Interviewer: The target is a DUF6985 domain-containing protein from Betaproteobacteria, and the binder is a two-helix face laid against a surface that is both acidic and rich in histidine and tyrosine. What makes that hard? Here are the sequences.
Target: MDFPLLGELEYDEGHEAWVSDALPLPLCQGSECSLVLMEYEDDAQPADFHVAVANLLAAPFAVLQAVEADIYRYYQDIHSYWEPGEEGYLAIASPADVWQHITFGYEPVVERRHDGDQAVYVSLTCNCDWDREHGLQIVLRNGEQVVKIGPYDGHLTHGDAYDDPTLEAVIYPGRAASNA
Starting binder: MLREMILSRVDRFLAERARLVERLEEVIATGDLGDPETQAEIESLLYKIKDVFRRMYRYVRMKAREQ

The two are predicted to dock like this:
């Protein structure tokens, strides 16, 4: 399967999707990533995938930095559960410092949202030092705009995650909403 | 423990799927199956049930490869 800007794709039976060769993403500080194109072969508007991937490949790290304050709020919510000296205790002094504690995942998922605007989204699944169980999910609408961060749940918006349309545009809803 | 964390998260995914299956059973049992709104709700639930498994697969794949 040939895909614009990615070249020849290989089918991955585990994902049930076409997957790119590993390539560096400036968005992820040059980390090598293989893009997983969910249900691309059967999509009625494949150009939407082409646009989202083109945006993703062109996106600089500054796009993620735009939400580092939201990521820091996620850290702070988790940090509040730990006392000094406990194994989970981790001091991060400012929003800009979160990135030293994040490991970008190697398999971003490109998929069409089933509900809502039915646009194509890119989900980055990362590890983070403050929550090894849930990690960090960062979701970009159309491969260009961060619309969701938080513990991994696989959803593309918080509106979907909580079945609550008032959370559609909320990048991080905070501890009260994340308890679900 | 990483193993306990993975199993805990898997249990939460499975619980989410179980709630969706229960809702699907309720809609089928009590709904008007000829009604387009009921049909749309069933299709939405079937998608969400499948989607839980996809999200769980990605989570476990990521965690297993961190080792």
């Amino acid at each position: 399967m040939d895909f614009p800007l990615l070249g020849e794709l290989e089918y991955d039976e585990g994902h049930e999707a076409w997957v790119s060769d590993a390539l560096p993403l400036p968005l992820c500080q040059g980390s090598e990533c293989s893009l997983v194109l969910m249900e691309y072969e059967d999509d009625a508007q494949p150009a939407d995938f082409h646009v989202a991937v083109a945006n993703l490949l062109a996106a600089p790290f500054a796009v993620l930095q735009a939400v580092e304050a939201d990521i820091y709020r996620y850290y702070q919510d988790i940090h509040s559960y730990w006392e000094p000296g406990e194994e989970g205790y981790l001091a991060i002094a400012s929003p800009a410092d979160v990135w030293q504690h994040i490991t970008f995942g190697y398999e971003p998922v490109v998929e069409r949202r089933h509900d809502g605007d039915q646009a194509v989204y890119v989900s980055l699944t990362c590890n983070c030092d403050w929550d090894r169980e849930h990690g960090l999910q960062i979701v970009l609408r159309n491969g260009e705009q961060v619309v969701k961060i938080g513990p991994y749940d696989g959803h593309l918006t918080h509106g979907d995650a909580y079945d609550d349309p008032t959370l559609e545009a909320v990048i991080y809803p905070g501890r009260a909403a994340s308890n679900a | 423990m990483l193993r306990e964390m993975i199993l805990s998260r898997v249990d939460r995914f499975l619980a989410e799927r179980a709630r969706l299956v229960e809702r699907l059973e309720e809609v089928i049992a009590t709904g008007d199956l000829g009604d387009p709104e009921t049909q749309a709700e069933i299709e939405s639930l079937l998608y969400k049930i499948k989607d839980v498994f996809r999200r769980m697969y990605r989570y476990v794949r990521m965690k297993a490869r961190e080792q």

Designer: The site asks for two things at once. Target residues D12, E39, E107, E111 and E133 want positive partners, while Y106, V109 and Y152 offer surfaces for packing. A side chain that serves one may neglect the other. In the starting design, arginines on both helices meet the acids, with a few aromatic residues between them. All of this, contacts and rankings alike, comes from computed models scored at the interface, not from measurements.

Interviewer: Trial 1 is E66Q, near the end of the binder's second helix. What does E66 do?

Designer: It packs on the target's N127. The change ranks about level with the reference, which stays as it is. Q66 still packs on N127 and adds Y106. Glutamine is nearly the same size as glutamate, and N127 is uncharged, so losing the negative charge probably matters little here.

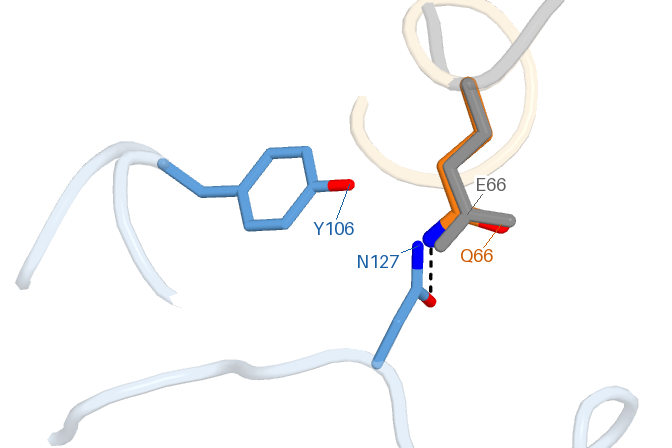
E66Q beside target residues Y106 and N127, with the old side chain in gray, the new one in orange and the target's residues in blue. The close-ups each come from a single predicted structure, whose polar contacts are dashed; the text follows the consensus of the predictions, so the two can differ.

Interviewer: Trial 2 is Y47T, at the start of the binder's second helix.

Designer: Y47 packs on the target's H114. With threonine the design ranks worse, so the reference holds. T47 still packs on H114, but it is smaller and has no ring to set against the histidine, which may explain the predicted loss. Binder R55 also drops its hydrogen bond to H155.

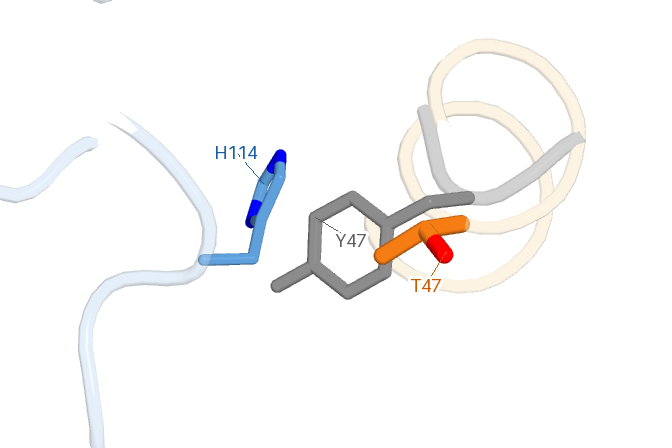
Y47T beside target residue H114.

Interviewer: Trial 3 moves to the first helix, with F13Y. That adds only a hydroxyl.

Designer: F13 packs on the target's Y152. The change brings a predicted loss, and the reference is kept. Y13 makes only faint contact with Y152 and D153. Binder K50 gains a salt bridge with E39, yet S8 loses its hydrogen bond to E133. Perhaps the added polar group sits poorly where a purely hydrophobic ring had packed.

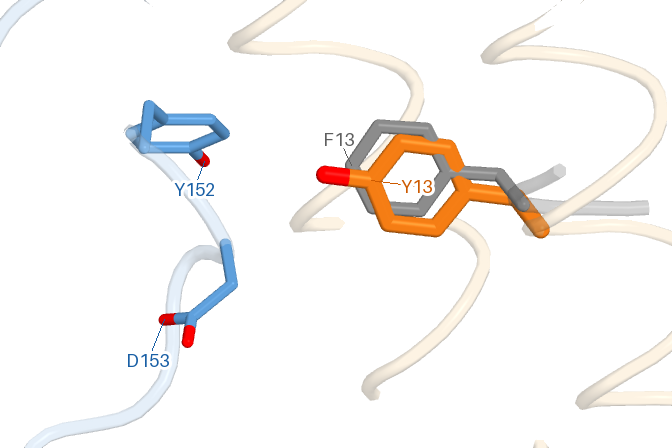
F13Y beside target residues Y152 and D153.

Interviewer: Trial 4 makes four changes: E16N, Y57H, R61T and E66H. What are they replacing?

Designer: Binder E16 lightly touches the target's H155, Y57 packs on G14 and H15, and E66 packs on N127. R61 does the most, with salt bridges to D12 and E107 and a hydrogen bond to H15. The set ranks far worse than the reference, which remains in place. T61 only packs on H15. H57 hydrogen-bonds to the backbone of G14, and H66 to E107, while N16 changes little. Threonine cannot replace arginine's charge, a likely contributor, though the trial cannot separate the four.

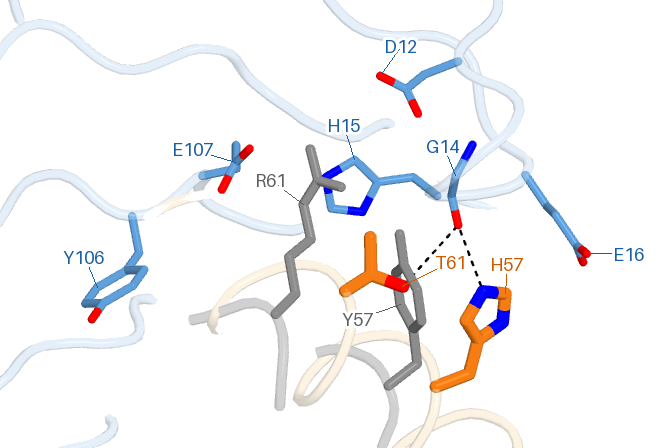
R61T and Y57H beside target residues D12, G14, H15, E16, Y106 and E107.

Interviewer: Trial 5 is R58A, in the middle of the second helix's contact face.

Designer: R58 packs on the target's M38 and V109 and forms a salt bridge with E111. Alanine ranks worse, and the reference is unchanged. A58 makes only slight contact with Y152. Binder R54 turns to E111 but gives up E39, and R61 loses D12. Alanine has neither the charge nor the length of arginine, which fits the result.

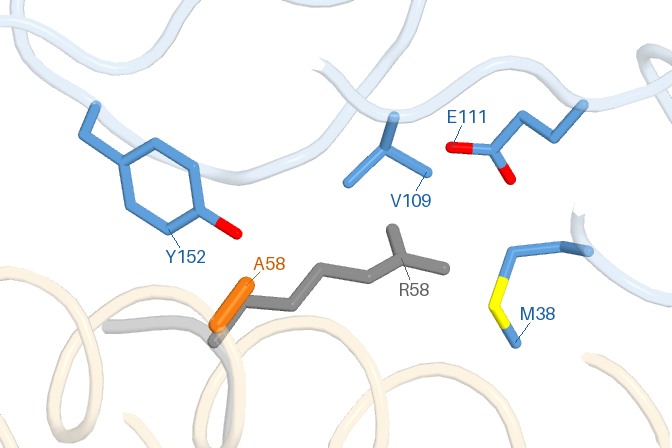
R58A beside target residues M38, V109, E111 and Y152.

Interviewer: Trial 6 returns to position 47 with Y47H, again opposite H114.

Designer: The tyrosine it replaces packs on H114. This change comes out roughly even, so the reference stays. H47 packs on H114 too, and K50 gains a salt bridge with E39, while S8 loses its hydrogen bond to E133. Histidine keeps an aromatic ring, which is probably what this spot uses.

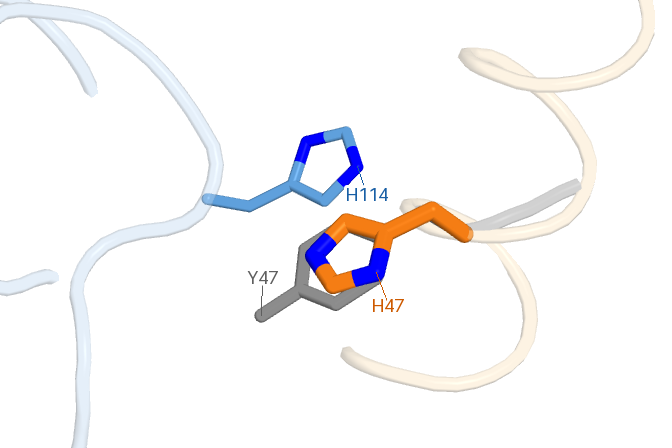
Y47H beside target residue H114.

Interviewer: And trial 7 is Y47F, which keeps the ring but removes the hydroxyl.

Designer: The starting contact is the same packing on H114. Again there is no real predicted difference, and the reference carries on. F47 packs on H114 as tyrosine does, though S8's hydrogen bond to E133 is lost. The hydroxyl seems dispensable.

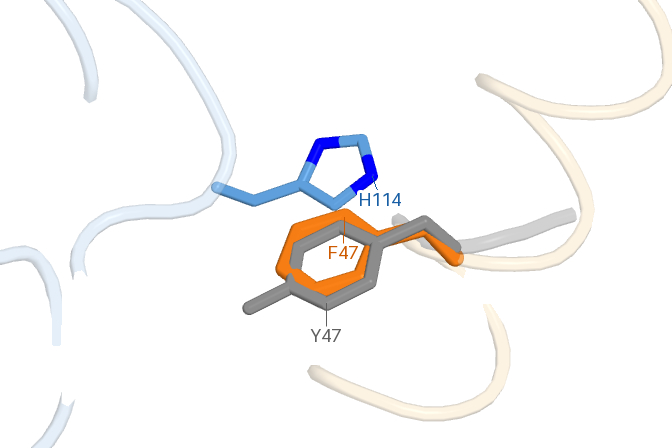
Y47F beside target residue H114.

Interviewer: Trial 8 is K63Y, late in the second helix. What is the lysine's job?

Designer: Its side chain hydrogen-bonds to the backbone of the target's R132. Replacing it gives a large predicted loss, and the reference is retained. Y63 brushes N127, R132, H134 and G135 without settling on any of them. Elsewhere, binder R12 loses its salt bridge with E133, and R55 its hydrogen bond to H155. A bulky ring seems a poor stand-in for a slim, charged chain here.

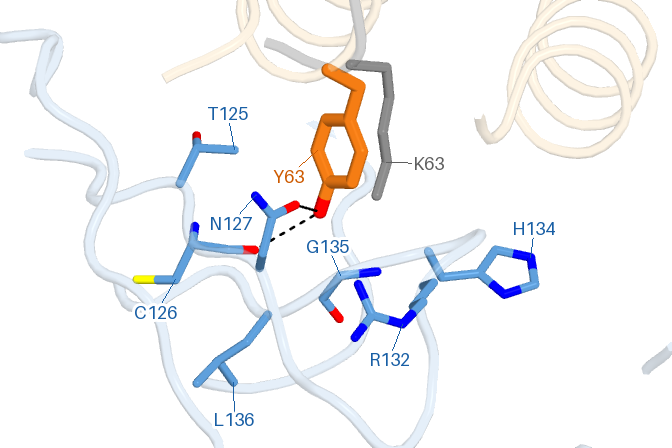
K63Y beside target residues T125, C126, N127, R132, H134, G135 and L136.

Interviewer: Trial 9 combines R9Q, Y47L, Y57M and Y59F.

Designer: R9 packs on the target's H134 and hydrogen-bonds to the backbone of Y152. Y47 packs on H114, and Y57 on G14 and H15. Y59 packs on Y152 and hydrogen-bonds to the backbone of E133. Together the changes rank far worse, leaving the reference as it was. The binder shifts on the target. Q9 keeps both of R9's contacts, and F59 keeps Y152 but loses the hydrogen bond, while L47 and M57 hold nothing steadily. Losing two aromatic contacts may loosen the fit, but no single change can be blamed.

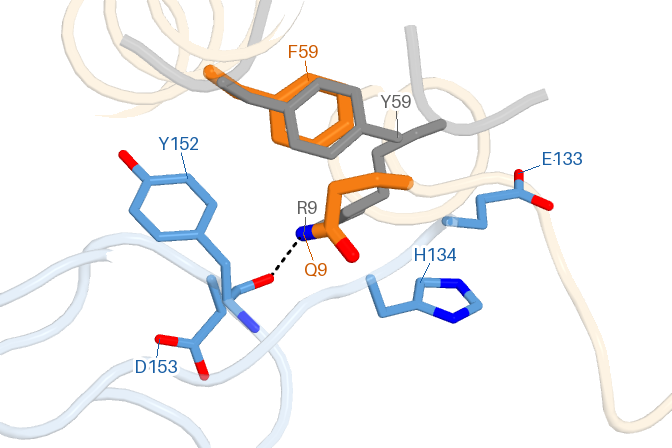
R9Q and Y59F beside target residues E133, H134, Y152 and D153.

Interviewer: Trial 10 is F13A, R54F, R55L and E66N.

Designer: F13 packs on Y152, and E66 on N127. R54 packs on M38 and pairs with E39. R55 packs on G154 and H155, with hydrogen bonds to H155 and the backbone of D153. The prediction is far worse than the reference, which stands. The model no longer places the binder reliably, so its new contacts cannot be read. Two positive charges vanish beside an acidic surface, a plausible part of the trouble.

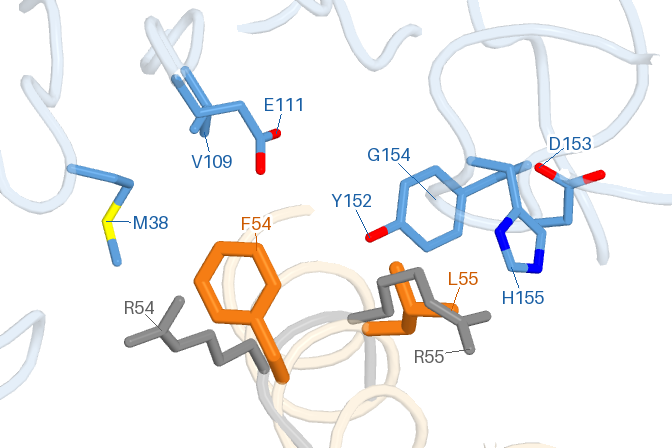
R55L and R54F beside target residues M38, V109, E111, Y152, D153, G154 and H155.

Interviewer: Trial 11 also includes R54F, now with M5A, R12E and F13I.

Designer: M5 packs on the target's R132 and E133. R12 forms a salt bridge with E133 and a hydrogen bond to H134. F13 packs on Y152, and R54 pairs with E39. This set also ranks far worse, so nothing is carried forward. Once more the binding position is too uncertain to interpret. R12E would bring a negative charge towards E133, which likely hurts, but the four changes remain tangled.

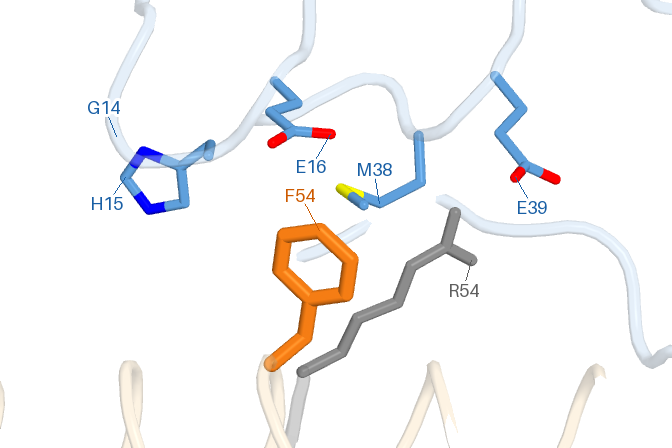
R54F beside target residues G14, H15, E16, M38 and E39.

Interviewer: Trial 12 has R54K, R55N, Y59H and E66V.

Designer: R54 packs on M38 and pairs with E39, while R55 hydrogen-bonds to H155 and the backbone of D153. Y59 packs on Y152 and hydrogen-bonds to the backbone of E133, and E66 packs on N127. As a group they rank worse, and the reference survives. K54 keeps M38 but pairs with E111 instead. N55 packs on Y152 and G154, H59 still packs on Y152, and V66 moves to Y106. The shorter, uncharged asparagine loses R55's hydrogen bonds, which may account for some of the loss.

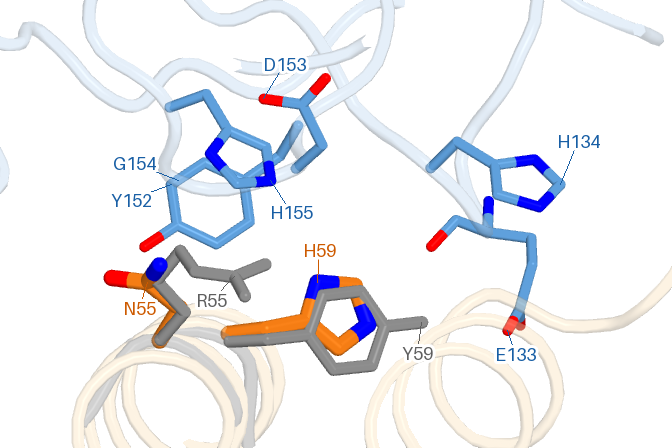
R55N and Y59H beside target residues E133, H134, Y152, D153, G154 and H155.

Interviewer: Trial 13 is R9N, R12G, Y47K and R58E.

Designer: R9 touches H134 and the backbone of Y152, R12 pairs with E133, Y47 packs on H114, and R58 pairs with E111. The outcome is a large predicted loss, with the reference untouched. No dependable binding position emerges, so the new contacts stay unknown. A glutamate at 58 would face E111 with like charge, one probable problem among several.

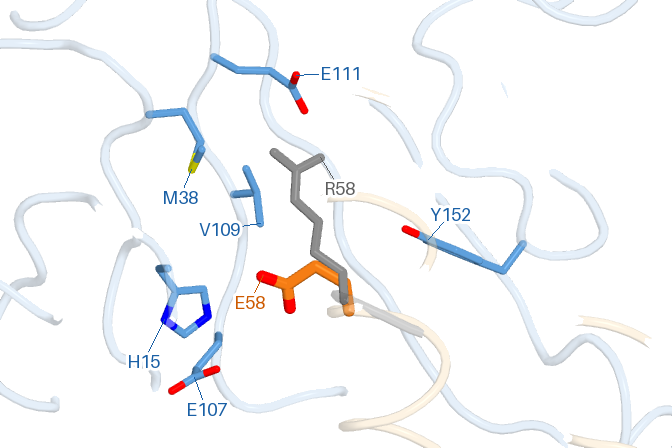
R58E beside target residues H15, M38, E107, V109, E111 and Y152.

Interviewer: Trial 14 is M62W, on the second helix next to K63.

Designer: M62 packs on the target's T125. Tryptophan ranks better, and M62W becomes the new reference. W62 packs on Y106, T125, N127, H134, G135 and Y152, and its backbone hydrogen-bonds to Y106. The large aromatic side chain probably fills space that methionine leaves open. As a single change, it earns the predicted gain by itself.

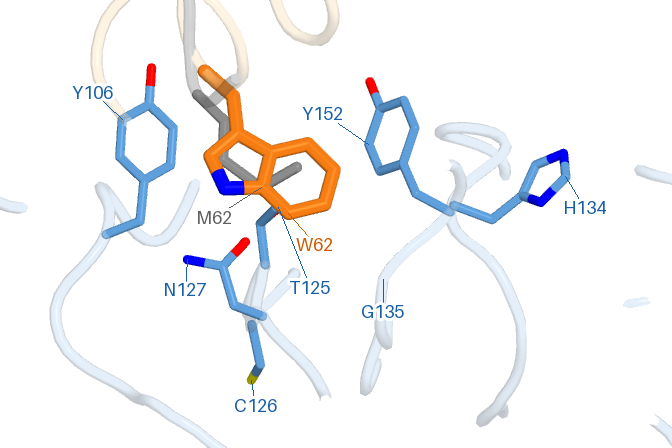
M62W beside target residues Y106, T125, C126, N127, H134, G135 and Y152.

Interviewer: Trial 15 builds on that with S8H, R9M, A64L and R65N.

Designer: In this reference, S8 and R9 make only light contact, S8 with E133 and R9 with H134, Y152 and D153. A64 has no steady target contact, while R65 packs on Y106 and pairs with E107. The set ranks better again and becomes the reference. H8 hydrogen-bonds to E133 and packs on it, and M9 packs on E133 and H134. N65 keeps Y106 but gives up the charge pair, and L64 still touches nothing steadily. The firmer contacts at 8 and 9 may help, though the gain belongs to the set.

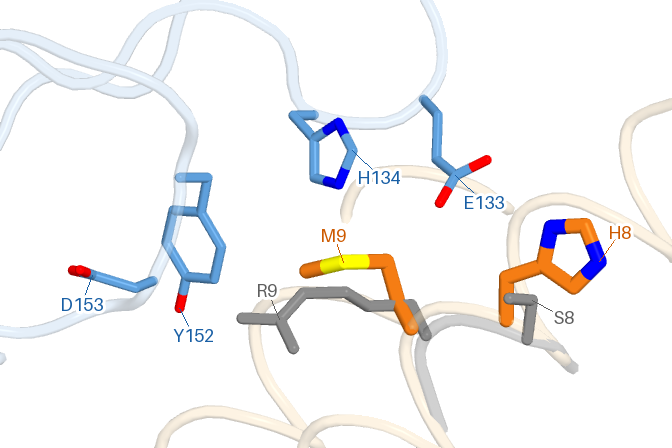
R9M and S8H beside target residues E133, H134, Y152 and D153.

Interviewer: So which design finishes on top?

Designer: The one from trial 15, carrying M62W, S8H, R9M, A64L and R65N. It ranks far better than the start, with a confidently predicted interface. Whether it binds in reality is unknown.
Final design: MLREMILHMVDRFLAERARLVERLEEVIATGDLGDPETQAEIESLLYKIKDVFRRMYRYVRWKLNEQ

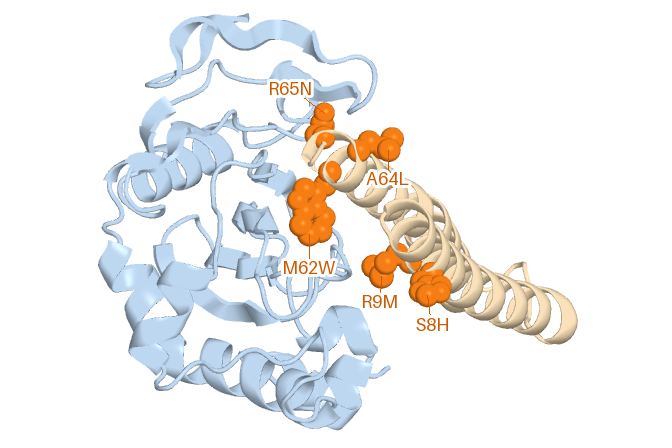
The whole final complex, with the target in pale blue, the binder in pale orange and the side chains that differ from the start as orange spheres.

Interviewer: What does this target want from a binder?

Designer: The predictions favor a broad aromatic side chain at 62, where tryptophan reaches across Y106, N127 and Y152. They favor an aromatic ring at 47 against H114: tyrosine, histidine and phenylalanine rank alike, and threonine falls behind. At 13, phenylalanine is preferred to tyrosine for packing on Y152.

Interviewer: And the charged positions?

Designer: Keep arginine at 58, facing E111, and lysine at 63, by the backbone of R132; single changes there rank worse. Arginines at 54, 55 and 61 also look valuable, given their contacts with E39, D153, H155, D12 and E107, but they were replaced only in groups, so that advice is less certain. The same caution covers Y57 and Y59. Position 66 accepts glutamine, while its other replacements appear only in losing sets.

Interviewer: What about the first helix?

Designer: Histidine at 8 and methionine at 9 suit the surface around E133 and H134 in the best design, though their separate effects are untested. Above all, avoid putting negative charge opposite E111 or E133, or stripping out several arginines or aromatic residues at once. Sets that do so rank far worse, even if the blame within each cannot be divided.